Biochemist: What is the target, and where does the binder sit on it?

Structural biologist: It is a GNAT family N-acetyltransferase from Lactobacillus. The site is a mostly helical surface with adjoining loops, mixing hydrophobic and charged side chains.

Biochemist: The target sequence is: MERILSTVKKRQKNDFSKEIQVKHFNELSAREVFCLSRIRDDVFVAEQEITVPELDDQDLSAYHVFLLNEDQSNALAAARFFSEEGRFYIGRVAVQKTARHRGIASQLLVAIENYVLANNLTKELYLHAQASARDFYLASGYHDVGPVFMEAGIPHQMMAKSLA

Our starting minibinder, 88 residues long, is: DDDDDEDELEEAMDEISANDDKFSASTIVVLILAYAARFIRRELRALLKKSGASEEQRKKIMAIAKTILFRAMREIFEAFEELEKAAQ

Structural biologist: All the structures and outcomes here come from computation, not measurement. Each variant is built on the best design so far and compared with it, and its changes carry forward only if it does better.

Biochemist: Binder L31, in helix 2, rests against target F25 and L60, and binder R74, in helix 3, against target F34. True or false: L31M with R74W would outperform the starting design.

Structural biologist: False, it is predicted to underperform badly. No reliable bound arrangement emerges. Either change could disturb hydrophobic packing, but this pair cannot tell us which is responsible.

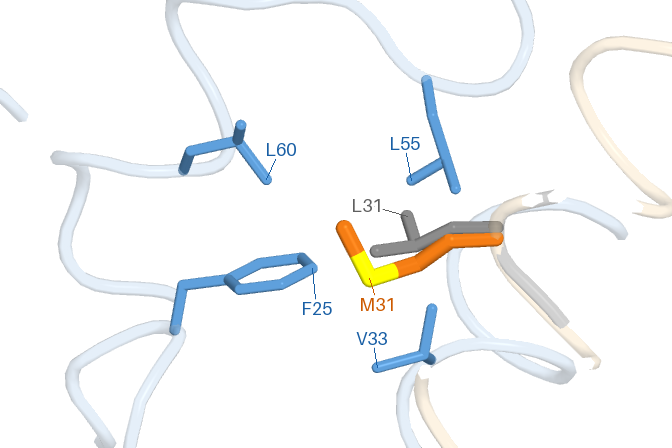
L31M beside target F25, V33, L55 and L60, with the old side chain gray, the new one orange and target residues blue. In every panel, a dashed line is a polar contact in that particular model; the text follows the consensus of the predictions, so the two can differ.

Biochemist: For R74V alone, at that contact with target F34, which direction does binding take?

Structural biologist: Sharply downward in the prediction, again without a dependable pose. Valine is hydrophobic, but probably too short to replace the stretch of arginine that lies against the ring.

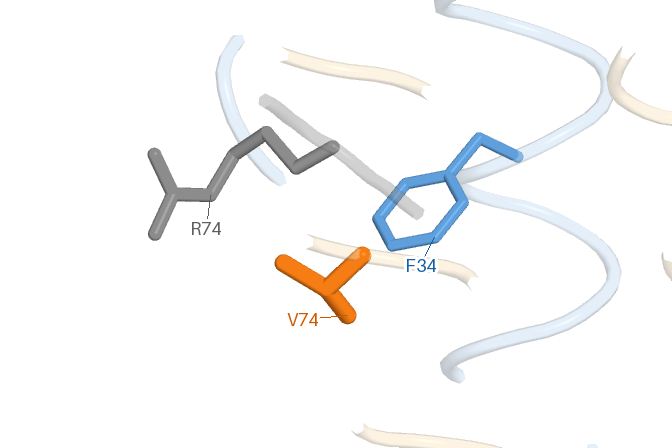
R74V beside target F34.

Biochemist: Binder K59, in helix 3, only grazes target E49. Is binding preserved, improved or reduced following K59R?

Structural biologist: Predicted binding is preserved, so K59 stays. Arginine forms a salt bridge with target E49, but binder K66 now sits near the similarly charged target R38, and binder E15 loses its packing against target D57. These effects may cancel.

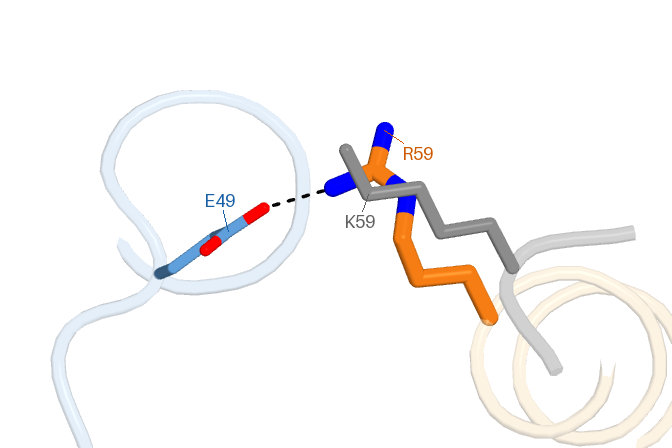
K59R beside target E49.

Biochemist: Binder E78, in helix 3, forms a salt bridge with target R31. Does E78L push affinity up or down?

Structural biologist: Far down, by the prediction, and the binder cannot be placed with confidence. Leucine has no charge to offer the arginine, which suggests that this pairing helps anchor the helix.

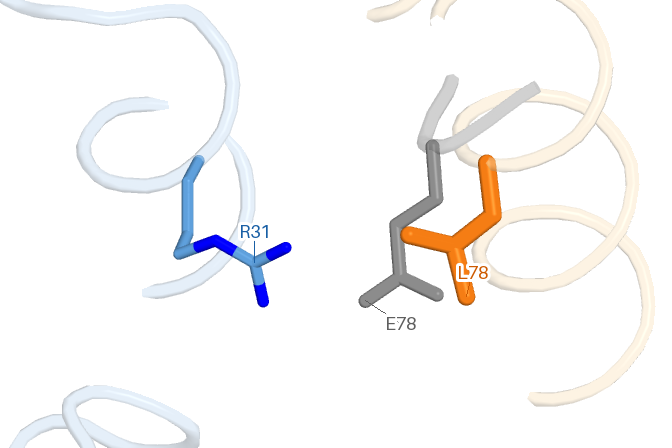
E78L beside target R31.

Biochemist: Binder F23, in a loop, touches target F25 and N26, while the binder's R38, in helix 2, touches target P53. Is F23N with R38Q an upgrade or a downgrade?

Structural biologist: Neither; it is a predicted sideways move, and is not kept. Binder N23 retains both neighbours. Binder Q38 meets target V45 and L55, and hydrogen bonds to target E54 and the backbone of E54 and L55. Binder T27 gains packing too, so extra contacts need not mean a better design.

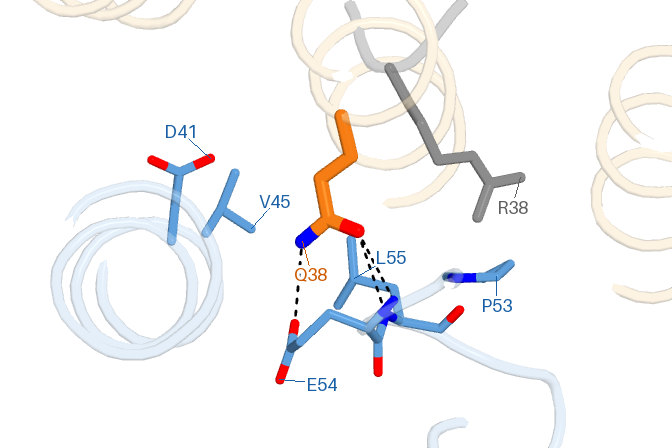
R38Q beside target V45, P53, E54 and L55.

Biochemist: Binder F70, in helix 3, nestles among target F34, S37, R38 and D41. Does F70L improve recognition?

Structural biologist: No, predicted recognition worsens greatly, with no trustworthy pose. Leucine probably cannot cover this patch as a broad, flat aromatic ring does.

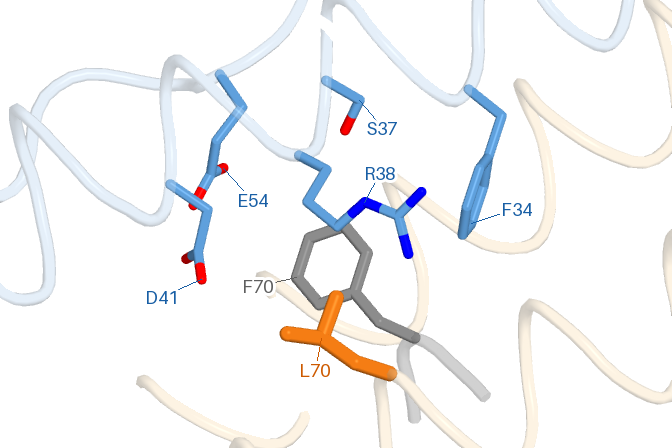
F70L beside target F34, S37, R38 and D41.

Biochemist: Binder N19, in helix 1, brushes target L60, and binder E78 pairs with target R31. True or false: N19W with E78W would beat the best design so far.

Structural biologist: False, it is expected to fall far short. No convincing complex forms. Losing the salt bridge would fit the E78L result, though either bulky tryptophan could also interfere.

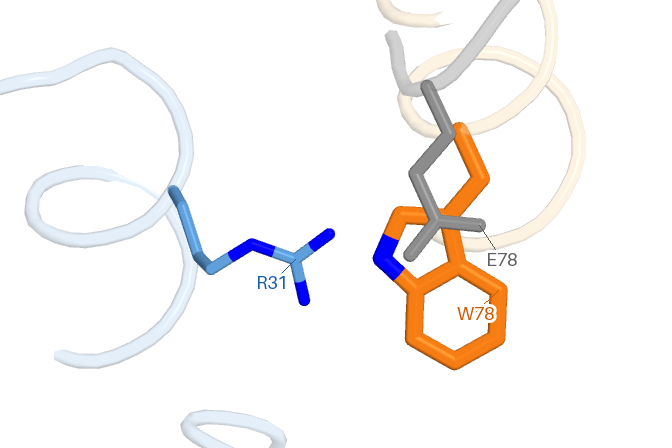
E78W beside target R31.

Biochemist: Binder E15, in helix 1, lies against target L60 and D57, close to the latter's negative charge. Which way does binding move with E15R?

Structural biologist: Upward: predicted binding improves, and E15R carries forward. Arginine touches the same two residues, so the likely benefit is relief of charge repulsion while a long side chain maintains the packing.

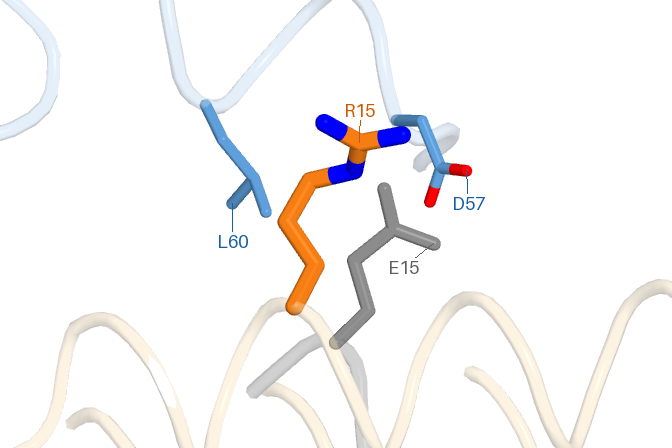
E15R beside target D57 and L60.

Biochemist: Binder T27, in helix 2, hydrogen bonds to the backbone of target A30. Does T27I preserve, improve or reduce binding?

Structural biologist: It reduces predicted binding. Isoleucine contacts target S29 and A30 but has no hydroxyl for that bond. Binder R15 also loses target L60, and binder F23 loses target N26. In this setting, the new packing apparently fails to cover the losses.

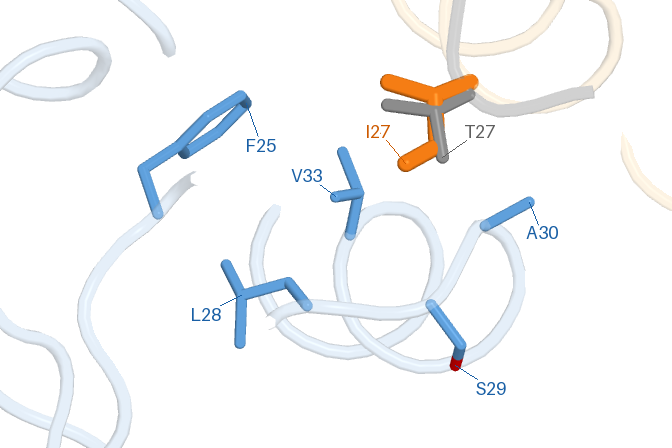
T27I beside target F25, S29 and A30.

Biochemist: Binder A12, in helix 1, just reaches target D57. Is A12Y together with T27I, again replacing that hydrogen bonding threonine, an upgrade or a downgrade?

Structural biologist: A predicted upgrade, and both changes are kept. Binder I27 now reaches target F25 as well as S29 and A30, while binder R15 stops packing against target D57 and L60. Since T27I alone does worse, A12Y seems to matter in this pairing. Yet the tyrosine makes no lasting target contact, so the contacts do not explain its role.

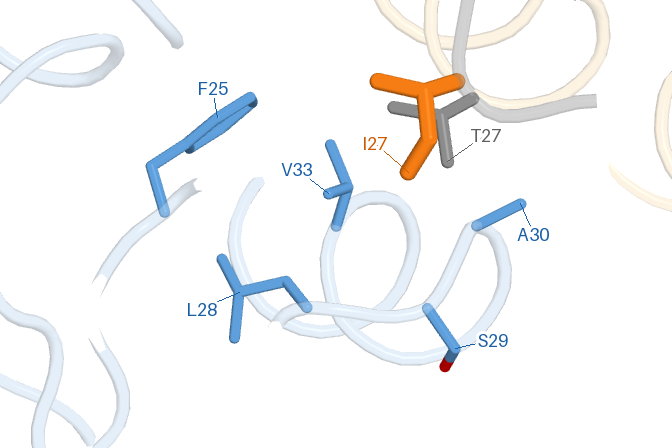
T27I, in the variant with A12Y, beside target F25, S29 and A30.

Biochemist: Back to binder F70, among target F34, S37, R38 and D41. Does F70Y confer better recognition?

Structural biologist: No, modelled recognition worsens. Tyrosine gains a hydrogen bond to target D41 but loses contact with target S37. Accommodating the hydroxyl may cost more than the bond repays. Taken with F70L, this suggests a preference for a plain aromatic ring.

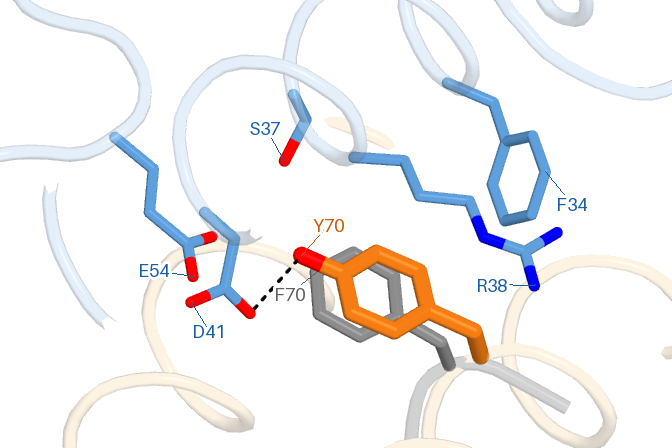
F70Y beside target F34, S37, R38 and D41.

Biochemist: Binder F77, in helix 3, covers target A30, R31 and F34. True or false: F77L would outperform the best design so far.

Structural biologist: False, it is predicted to underperform. Leucine retains target A30 and R31 but misses F34, and binder I27 loses target S29. A new salt bridge from binder E81 to target R31 apparently cannot make up for the ring's reach.

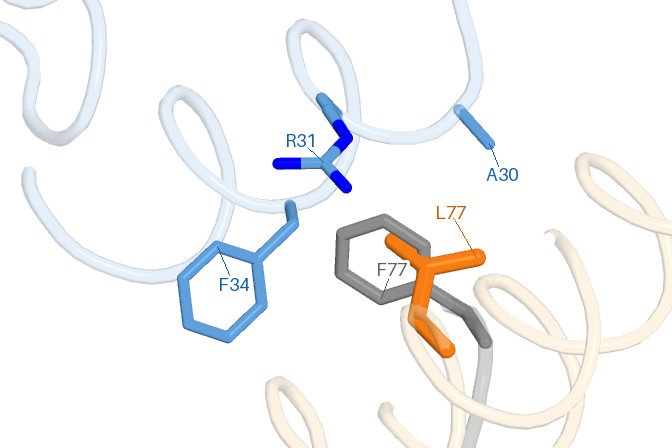
F77L beside target A30, R31 and F34.

Biochemist: Binder S26, in helix 2, makes only glancing contact with target A30. In which direction does S26L take binding?

Structural biologist: Steeply downward, as computed, leaving no credible pose. The faint original contact does not explain so large an effect. Perhaps there is room here only for a small side chain.

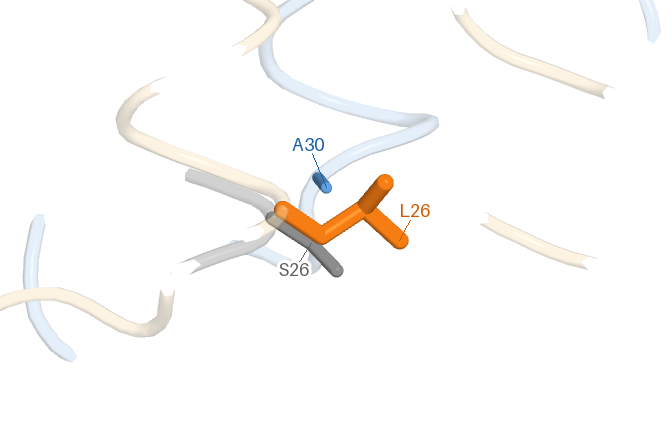
S26L beside target A30.

Biochemist: In the best design so far, binder R15 forms a salt bridge with target D57. Is binding preserved, improved or reduced by the reversal R15E?

Structural biologist: Reduced, in the prediction. Glutamate lies against target D57 and L60 but cannot form that bridge. This agrees with E15R: positive charge seems to suit this acidic spot.

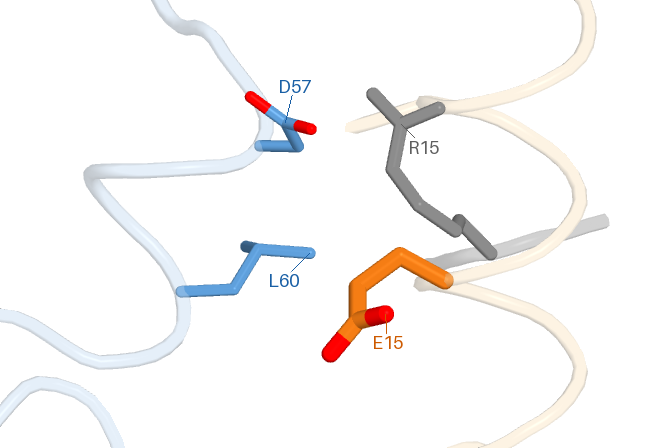
R15E beside target D57 and L60, with the old binder laid onto the new pose.

Biochemist: Binder E81, in helix 3, skims target A30 and R31. In your opinion, does E81D push affinity up or down?

Structural biologist: Neither direction, the predictions suggest, so E81 stays. The shorter aspartate has no consistent target contact, and there was probably little to lose.

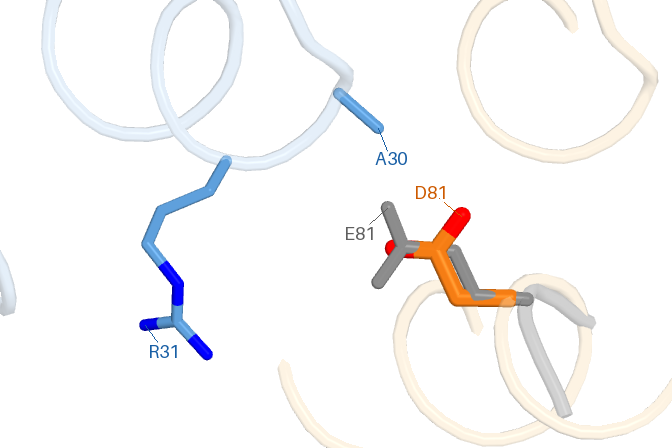
E81D beside target A30 and R31.

Biochemist: Binder V30, in helix 2, fits against target A30, V33 and F34. Is V30L an upgrade or a downgrade?

Structural biologist: A large predicted downgrade, with no well defined placement on the target. Both residues are hydrophobic, so shape is the likely problem: the longer leucine may overfill a snug space.

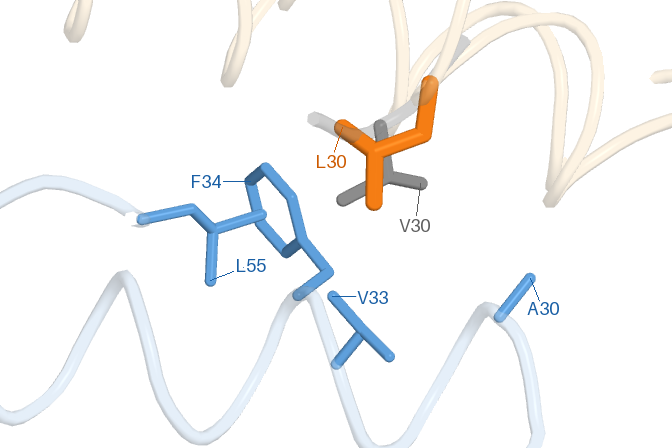
V30L beside target A30, V33, F34 and L55.

Biochemist: Binder Y12 has no stable target partner, while binder K66, in helix 3, forms salt bridges with target D41 and D42. Does Y12R with K66P improve recognition?

Structural biologist: No, computed recognition is far worse. Binder R12 touches target D56 and pairs with D57, but binder P66 scarcely reaches target D41. Proline removes both bridges and tends to disrupt helices, making it the likelier cause, though neither change is tested alone.

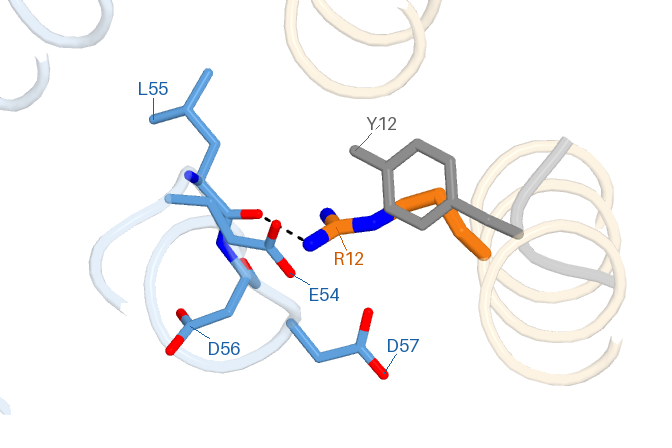
Y12R beside target E54, L55, D56 and D57.

Biochemist: Binder R74 leans on target F34, near the positive charge of target R38. Which direction does binding take with R74E?

Structural biologist: Upward: predicted binding improves, and R74E is kept. Glutamate retains target F34 and adds packing and a salt bridge with target R31, although binder V30 loses target A30. Unlike valine, it seems long enough to maintain the packing, and it replaces repulsion with attraction.

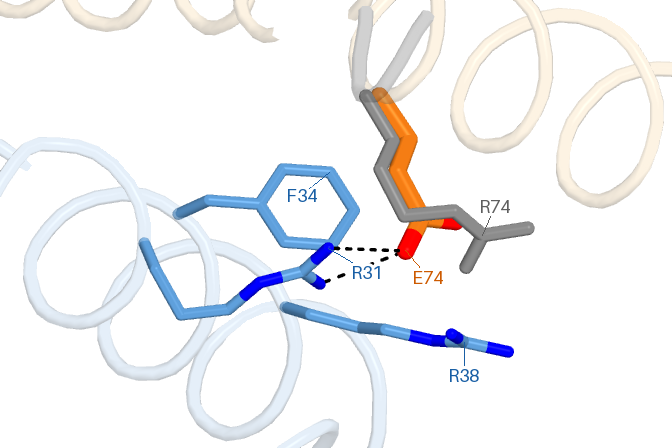
R74E beside target R31, F34 and R38.

Biochemist: Which design is best overall?

Structural biologist: The one carrying A12Y, E15R, T27I and R74E. It is predicted to bind far better than the starting design, with a confidently modelled interface. Its sequence is: DDDDDEDELEEYMDRISANDDKFSASIIVVLILAYAARFIRRELRALLKKSGASEEQRKKIMAIAKTILFRAMEEIFEAFEELEKAAQ

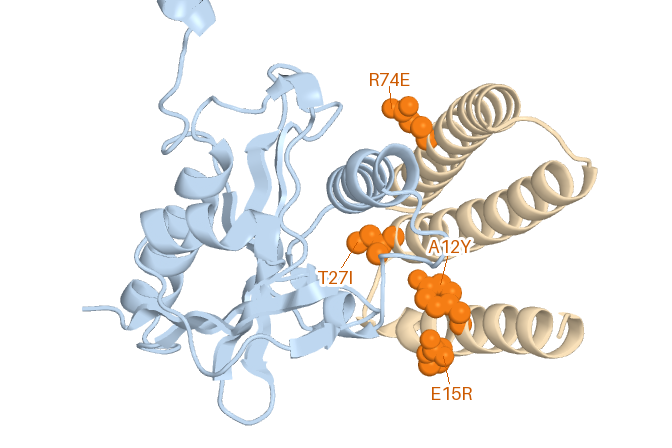
The whole final complex, with the target pale blue, the binder pale orange and side chains that differ from the start as orange spheres.

Biochemist: So what does this target want from a binder?

Structural biologist: The predictions favor a closely fitted hydrophobic centre. Binder V30, F70, M73 and F77 surround target F34, with compact valine preferred at 30 and phenylalanine at 70 and 77. Binder F23, I27 and L31 cover target F25, although isoleucine at 27 is favored only alongside Y12, and F23 can give way to asparagine when paired with R38Q.

Around that centre, they favor complementary charges. Binder glutamates at 74 and 78 meet target R31. On the acidic side, binder R15 meets target D57, binder R41 meets target D41, and binder K66 meets target D41 and D42.

They disfavor leucine at binder positions 26, 30, 70 and 77, tyrosine at 70, glutamate at 15, hydrophobic replacements at 74 or 78, and probably proline at 66. An added hydrogen bond or salt bridge seems a poor trade when it costs packing in the centre.